# A nanobody against a Leptolyngbyaceae carrier domain-containing protein

Target: MWRELNNVVLNVRTYADLSPDLSVRRRIHQDWRLRPARNSEDWYRSFWQPLAISQDLSAFIYQQMESYSGLPFAKVTPRDRLTEDLQLPLVCWFDWECNLCDDFRDRFGIEISDRLDVGMLHTVRDLVIFLNQQLLSVNC

Starting nanobody, numbered sequentially along the chain: QVQLQESGGGLVQAGGSLRLSCAVSGITVSTSNNYWYRQAPGKQRELVAIITSRGTTLYADSAKGRFTISRDNTKNTVYLQMDNLKPEDTAVYYCNAKIRLKEYWGQGTQVTVSS

Predicted structure:
């Protein structure tokens, strides 16, 4: 019931009206132009391998978060703040959190839609750790 | 049942101020992510401001420096203080609350800024 009612309201909203803010995306690209870039393997080795996070999860986040946000994830670091630095509420497609849950389930077989709340997370590292915990806790 | 009710809209001259309120029932605003959106006639609905469940705020460029989102947990109410209003701020303003992936919308309040 809630999903269908929310979907009706979202469908009225989503007809072209909830597109990402392309001017914010462009500003972030410009602001980050001098940041070092890492391909997916280097991103894993630099930031996540020391925390015993799998390469599969690292690659998933790298690819999917770039897809949702339009930001160059090659230039994102663990300390970047999801709201203040990445500005996810402005740069992402409106339904990106639902897509993250669907894509996570498709890749890892784990449903997280009842637990994901990006607003409770501060940094990219917090998001990665949250998703890793879902992989570990469901196996309990 | 979750309900969001906006109020405080109206007609104001350019340079003026309005404070929008979003009274929330059925959920607690202190643990939700709260948004203000607006939609001008013939234009896409756009995000104006967010206050996350952690209390972090973010503003669209059109609102920065002029608008302030806040919430009062004792009244379970979200506010949008709008200062130095311009004719291009004329729109219907919607509040939205999101807890996990469940979203709830108000019905909107009209703001009209005359030049």
């Amino acid at each position: 019931m809630w999903r269908e009612l929310n979907n009706v309201v979202l469908n009225v909203r989503t007809y072209a009206d909830l597109s990402p803010d392309l001017s914010v995306r462009r500003r972030i690209h410009q602001d980050w132009r001098l940041r070092p870039a890492r391909n997916s393997e280097d991103w894993y080795r630099s930031f996540w391998q020391p925390l015993a996070i799998s390469q599969d999860l690292s690659a998933f986040i790298y690819q999917q978060m770039e897809s949702y946000s339009g930001l160059p994830f090659a230039k994102v670091t663990p300390r970047d703040r999801l709201t203040e630095d990445l500005q996810l509420p402005l740069v992402c497609w409106f339904d990106w959190e639902c897509n993250l849950c669907d894509d996570f389930r498709d890749r890892f077989g784990i449903e997280i839609s009842d637990r994901l709340d990006v607003g409770m997370l501060h940094t990219v590292r917090d998001l990665v750790i949250f998703l890793n915990q879902q992989l570990l806790s469901v196996n309990c | 049942q979750v309900q969001l009710q906006e109020s405080g809209g109206g007609l104001v001259q350019a340079g003026g101020s309005l404070r929008l309120s979003c009274a929330v029932s059925g959920i607690t605003v202190s643990t939700s992510n709260n948004y203000w959106y607006r939609q001008a006639p013939g234009k896409q609905r756009e995000l104006v401001a967010i206050i996350t469940s952690r209390g972090t705020t973010l503003y669209a460029d059109s609102a920065k420096g002029r608008f302030t989102i806040s919430r009062d947990n004792t009244k379970n109410t979200v506010y949008l203080q709008m200062d130095n209003l311009k004719p291009e701020d004329t729109a219907v303003y919607y509040c939205n609350a999101k807890i996990r992936l469940k979203e709830y919308w108000g019905q909107g309040t009209q703001v009209t800024v005359s030049s």

Every structure and change in binding described here is a computer prediction, not a measurement.

## CDR2 and CDR3 side chains

What happens when the binder takes L58M, Y59N and L101F together? In CDR2, L58 rests on target T83, Q87, P89 and L90, and Y59 grazes L90. In CDR3, L101 lies against target E97, C98 and S113.

Predicted binding is greatly reduced, so the starting design remains the incumbent, the best so far. The model finds no reliable placement for the mutant. Both leucine sites may be sensitive to shape, but no single swap can be blamed.

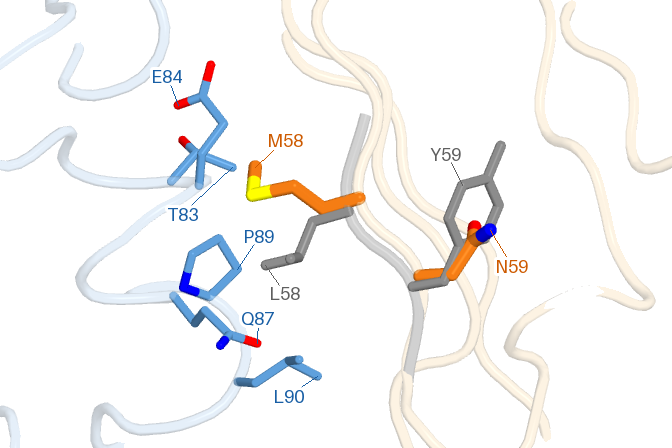
L58M and Y59N overlaid on the incumbent near target T83, Q87, P89 and L90, with old side chains gray, new ones orange and target residues blue. The close-ups each come from a single predicted structure, whose polar contacts are dashed; the description keeps to bonds found in a majority of the models.

## CDR2 along the target backbone

How does S53W fare? Binder S53 hydrogen-bonds to the backbone of target G119 and M120.

This mutant is much less likely to bind, by the model, and has no dependable docked position. Tryptophan may be hard to fit where serine sits so close to the target's main chain.

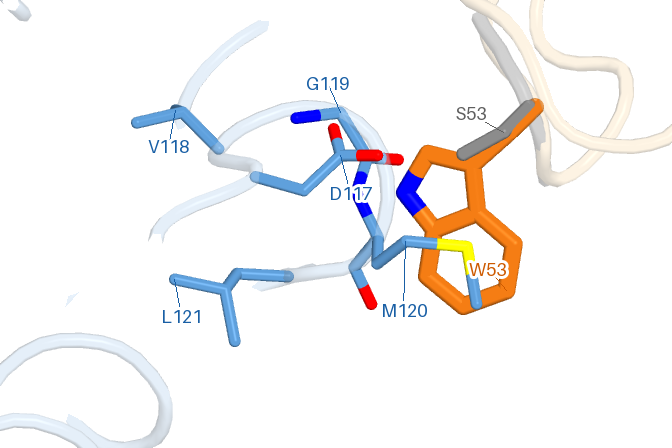
S53W overlaid on the incumbent beside target D117 through L121.

What about S53N at the same backbone contact with target G119 and M120?

It too ranks far worse, leaving no trustworthy complex to inspect. Asparagine can form hydrogen bonds, but its longer reach may not suit this design's geometry.

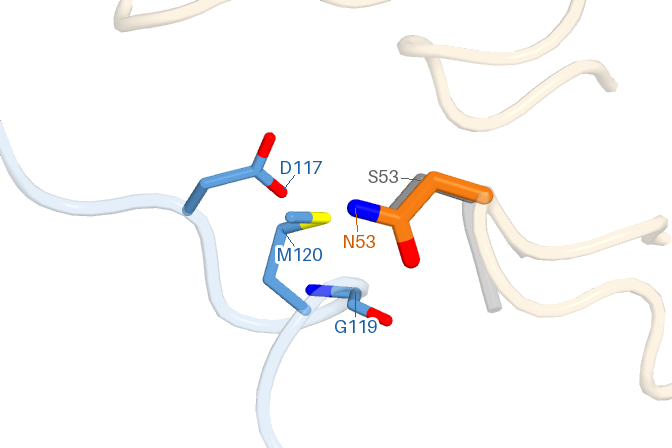
S53N overlaid on the incumbent near target D117, G119 and M120.

What do R54S and L101K do? Binder R54 hydrogen-bonds to the backbone of target G119 and L121 and lies along M120 through H122. L101 covers target E97, C98 and S113.

The mutant is expected to be a much weaker binder, and its placement is uncertain. Serine lacks arginine's reach, while lysine puts a charge where leucine packed. Either could be responsible.

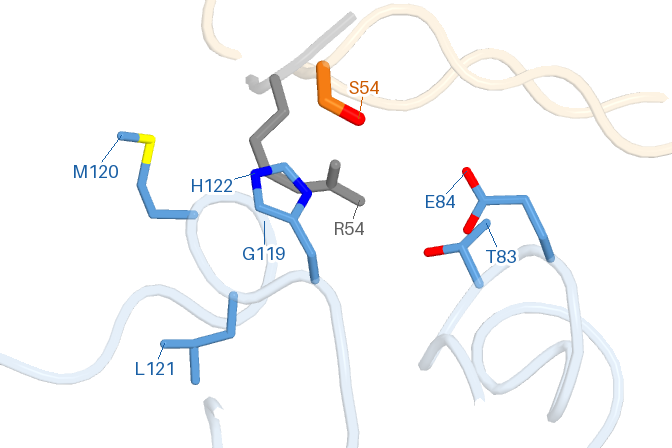
R54S beside target T83, E84 and G119 through H122.

## The target's P89 patch and CDR3 site

How does the binder respond to T31S, I50V and Y104F? T31 in CDR1 brushes target D117, I50 in CDR2 touches target P89, and Y104 in CDR3 has no lasting contact.

The result is a far poorer predicted binder that the model cannot dock convincingly. Each swap trims only a methyl or hydroxyl, and the contacts do not explain so large a drop.

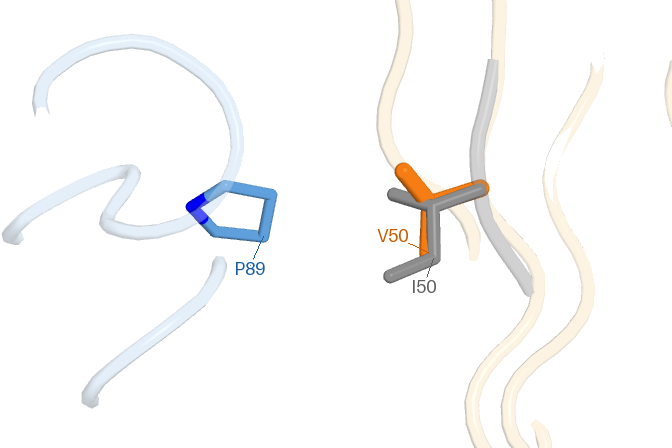
I50V overlaid on the incumbent next to target P89.

What follows from T52Y, R100K and L101W? Binder T52 sits against target G119, and R100 hydrogen-bonds to the backbone of target D114 while lying along R115. L101 meets target E97, C98 and S113.

Predicted binding falls sharply, and no clear arrangement emerges. The two large rings may crowd the interface, or lysine may miss arginine's hydrogen bond.

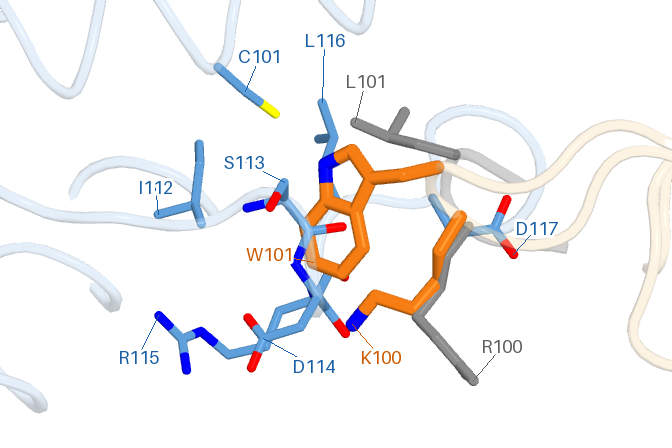
R100K and L101W overlaid on the incumbent near target C101 and I112 through D117.

Where do I50E, S53N and K98R lead? Binder I50 touches target P89, S53 bonds to the target backbone at G119 and M120, and K98 forms a salt bridge with target E97.

This mutant ranks far worse and has no credible bound position. A charge against proline is probably unfavorable, but S53N alone causes a large drop on this incumbent, so the other swaps cannot be judged.

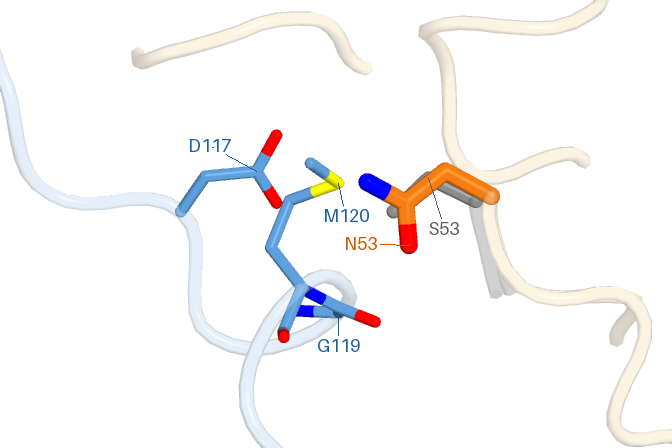
S53N overlaid on the incumbent beside target D117, G119 and M120.

What does L58I do alone? Binder L58 spans target T83, Q87, P89 and L90.

By the model, binding becomes much less likely, and the docking is unresolved. Isoleucine matches leucine in size and hydrophobicity but branches nearer the backbone, which suggests that this patch selects for shape.

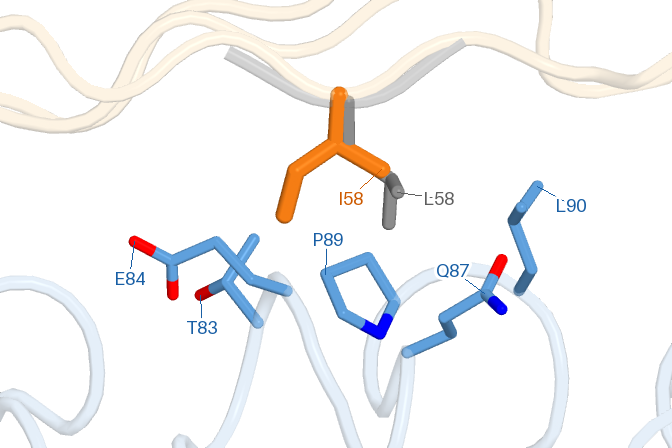
L58I overlaid on the incumbent among target T83, E84, Q87, P89 and L90.

## Across the three CDRs

What comes of N33F, T56V and E103H? In CDR1, binder N33 hydrogen-bonds to target D117. T56 in CDR2 lies on target T83 and E84, and E103 in CDR3 scarcely reaches target N6.

Predicted binding is improved, and all three swaps pass into the new incumbent. F33 rests on target G119, V56 keeps threonine's partners, and H103 meets target F94. Elsewhere, binder I50 reaches target L90, W105 reaches L18, and D61 hydrogen-bonds to S23. Binder L47 leaves target P89, while T52 loses its contact with G119 and S53 its hydrogen bond there. Added nonpolar and aromatic contact may outweigh those losses, though no swap is isolated.

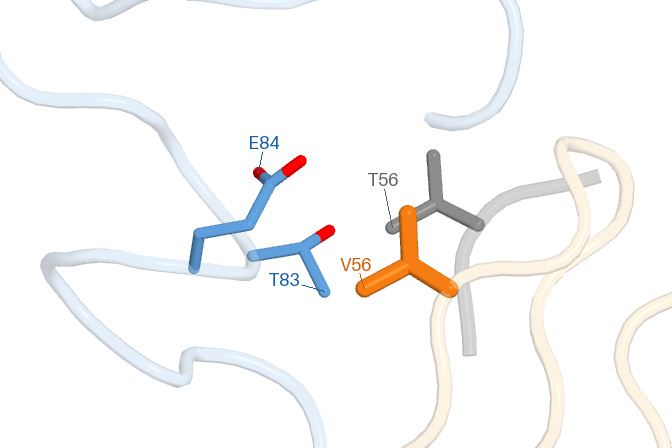
T56V against target T83 and E84.

How do R54G and H103Y compare with this incumbent? Binder R54 now lies against and hydrogen-bonds to target H122, while H103 touches target F94.

The mutant is a poorer predicted binder and is set aside. Y103 still meets F94, but G54 has no persistent partner. Losing the arginine contact is the likelier cause, although the swaps are not tested separately.

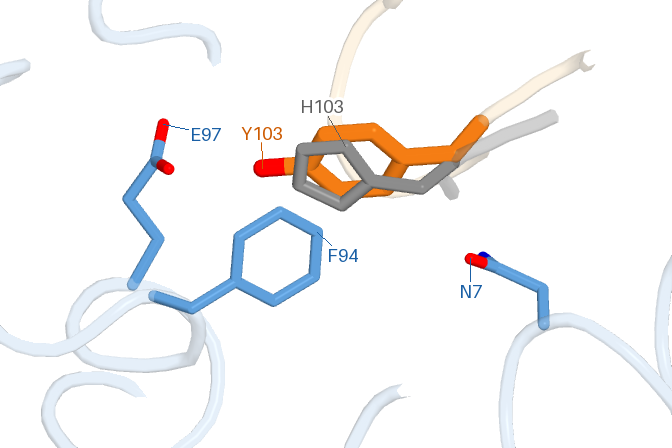
H103Y near target N7, F94 and E97.

What is the effect of F33Y, S53Y and R100G? Binder F33 covers target G119, which S53 only grazes. R100 bonds to the backbone of target D114 and rests on D117.

Much weaker binding is expected. Y33 adds a hydrogen bond to target T83, and Y53 bonds to the backbone of G119 and M120. However, G100 hardly touches the target, the nanobody shifts, and V56 leaves target T83. The new bonds apparently cannot offset the lost arginine contact or the repositioning.

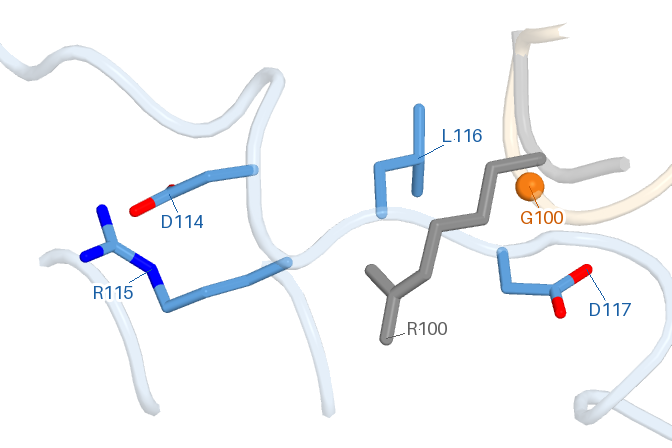
R100G beside target D114 through D117.

And F33T with L58H and Y59M? Binder F33 sits on target G119, L58 spans target T83, Q87, P89 and L90, and Y59 skims L90.

The combination ranks far worse. T33 only brushes G119, and M59 makes no regular contact. H58 hydrogen-bonds to Q87 and retains L90 but gives up T83 and P89. Here a new hydrogen bond seems a poor trade for hydrophobic coverage.

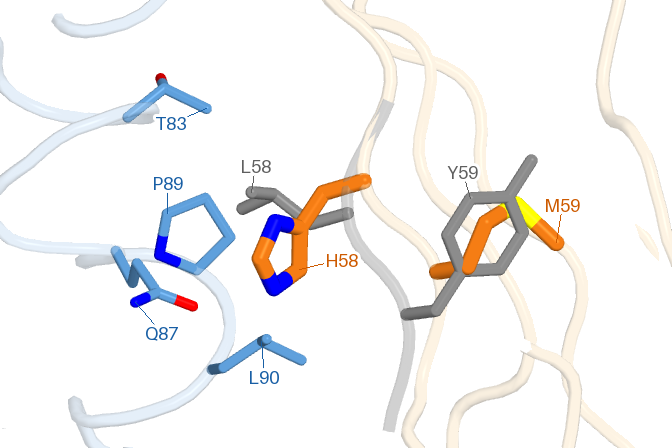
L58H and Y59M near target T83, Q87, P89 and L90.

What if the swaps are L58T and L101V? Binder L58 covers the patch around target P89, and L101 touches target E97 and S113.

Predicted binding is greatly reduced, with no well-defined complex. Both replacements are shorter than leucine and branch earlier, so either may fall short of its partners.

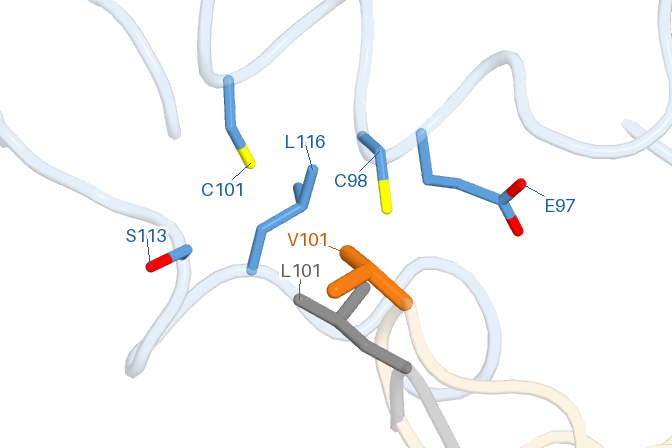
L101V near target E97, C98, C101, S113 and L116.

## CDR1 and CDR2 around target P89 and G119

How do N34V and I50V fare together? Binder N34 in CDR1 has no stable target contact, while I50 touches target P89 and L90.

The mutant is expected to be a stronger binder and becomes the incumbent. V34 also stays clear of the target, V50 keeps only P89, and binder R45 loses contact with target D17. These contacts do not explain the gain, though V34 might steady the nanobody itself. I50V also appears in the poorly ranked T31S and Y104F combination, so it earns no separate credit.

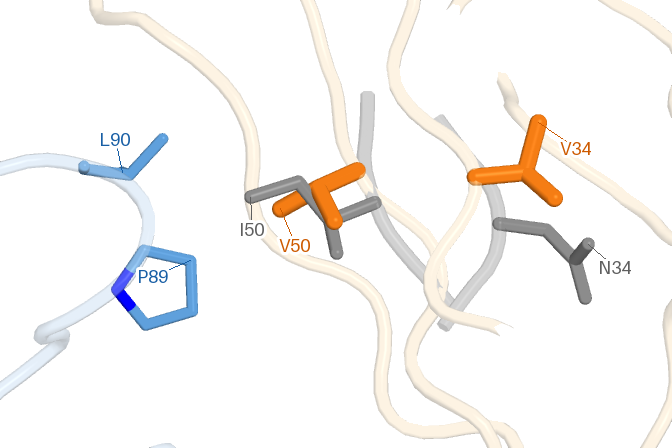
I50V and N34V with target P89 and L90.

What does S53N do on this incumbent, where binder S53 makes only glancing contact with target G119?

It ranks better and is kept. N53 lies against G119 and hydrogen-bonds to its backbone. The same swap greatly reduces predicted binding in the starting design, where serine already makes that bond. Asparagine's extra length probably helps only once the intervening swaps have opened a gap.

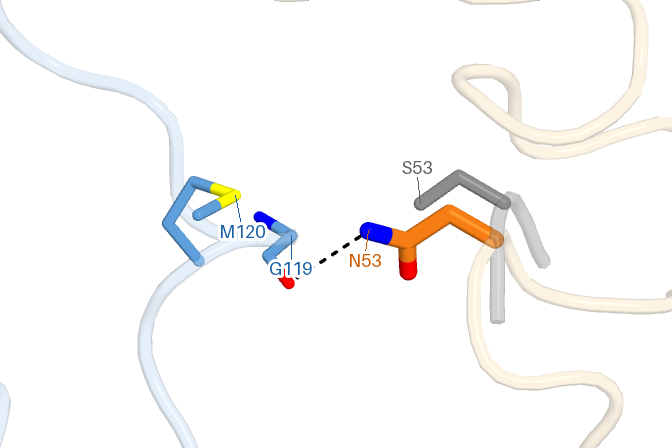
S53N beside target G119 and M120.

## What this target wants

The best design carries N33F, N34V, I50V, S53N, T56V and E103H. It ranks far better than the start, and its interface is confidently predicted.

Final sequence: QVQLQESGGGLVQAGGSLRLSCAVSGITVSTSFVYWYRQAPGKQRELVAVITNRGVTLYADSAKGRFTISRDNTKNTVYLQMDNLKPEDTAVYYCNAKIRLKHYWGQGTQVTVSS

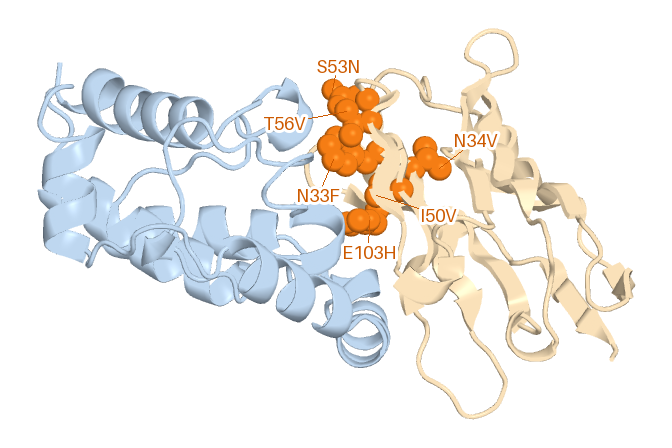
The whole final complex, with the target pale blue, the binder pale orange and the changed side chains as orange spheres.

The predictions favor hydrophobic cover over target T83, P89 and L90, supplied by binder F33, L47, V50, V56 and L58. Leucine at 58 has the clearest support, since even isoleucine ranks far worse. Binder Y37, H103 and W105 bring rings to target F94, with Y37, R45 and W105 contacting L18, although these roles are not tested individually.

At binder position 53, the model prefers a small polar side chain whose length suits the distance to target G119's backbone. The best design also keeps long arginines, R54 at target H122 and R100 at the D114 backbone, along with L101 against target E97 and S113. Salt bridges join binder K98 to target E97 and binder D61 to target R27.

The predictions argue against bulky rings at 53 and against trading packing for hydrogen bonds. Every mutant replacing R54, R100 or L101 also ranks worse, though always with other swaps present. A swap's predicted value can reverse as the rest of the binder changes, so it is worth reassessing on each new incumbent.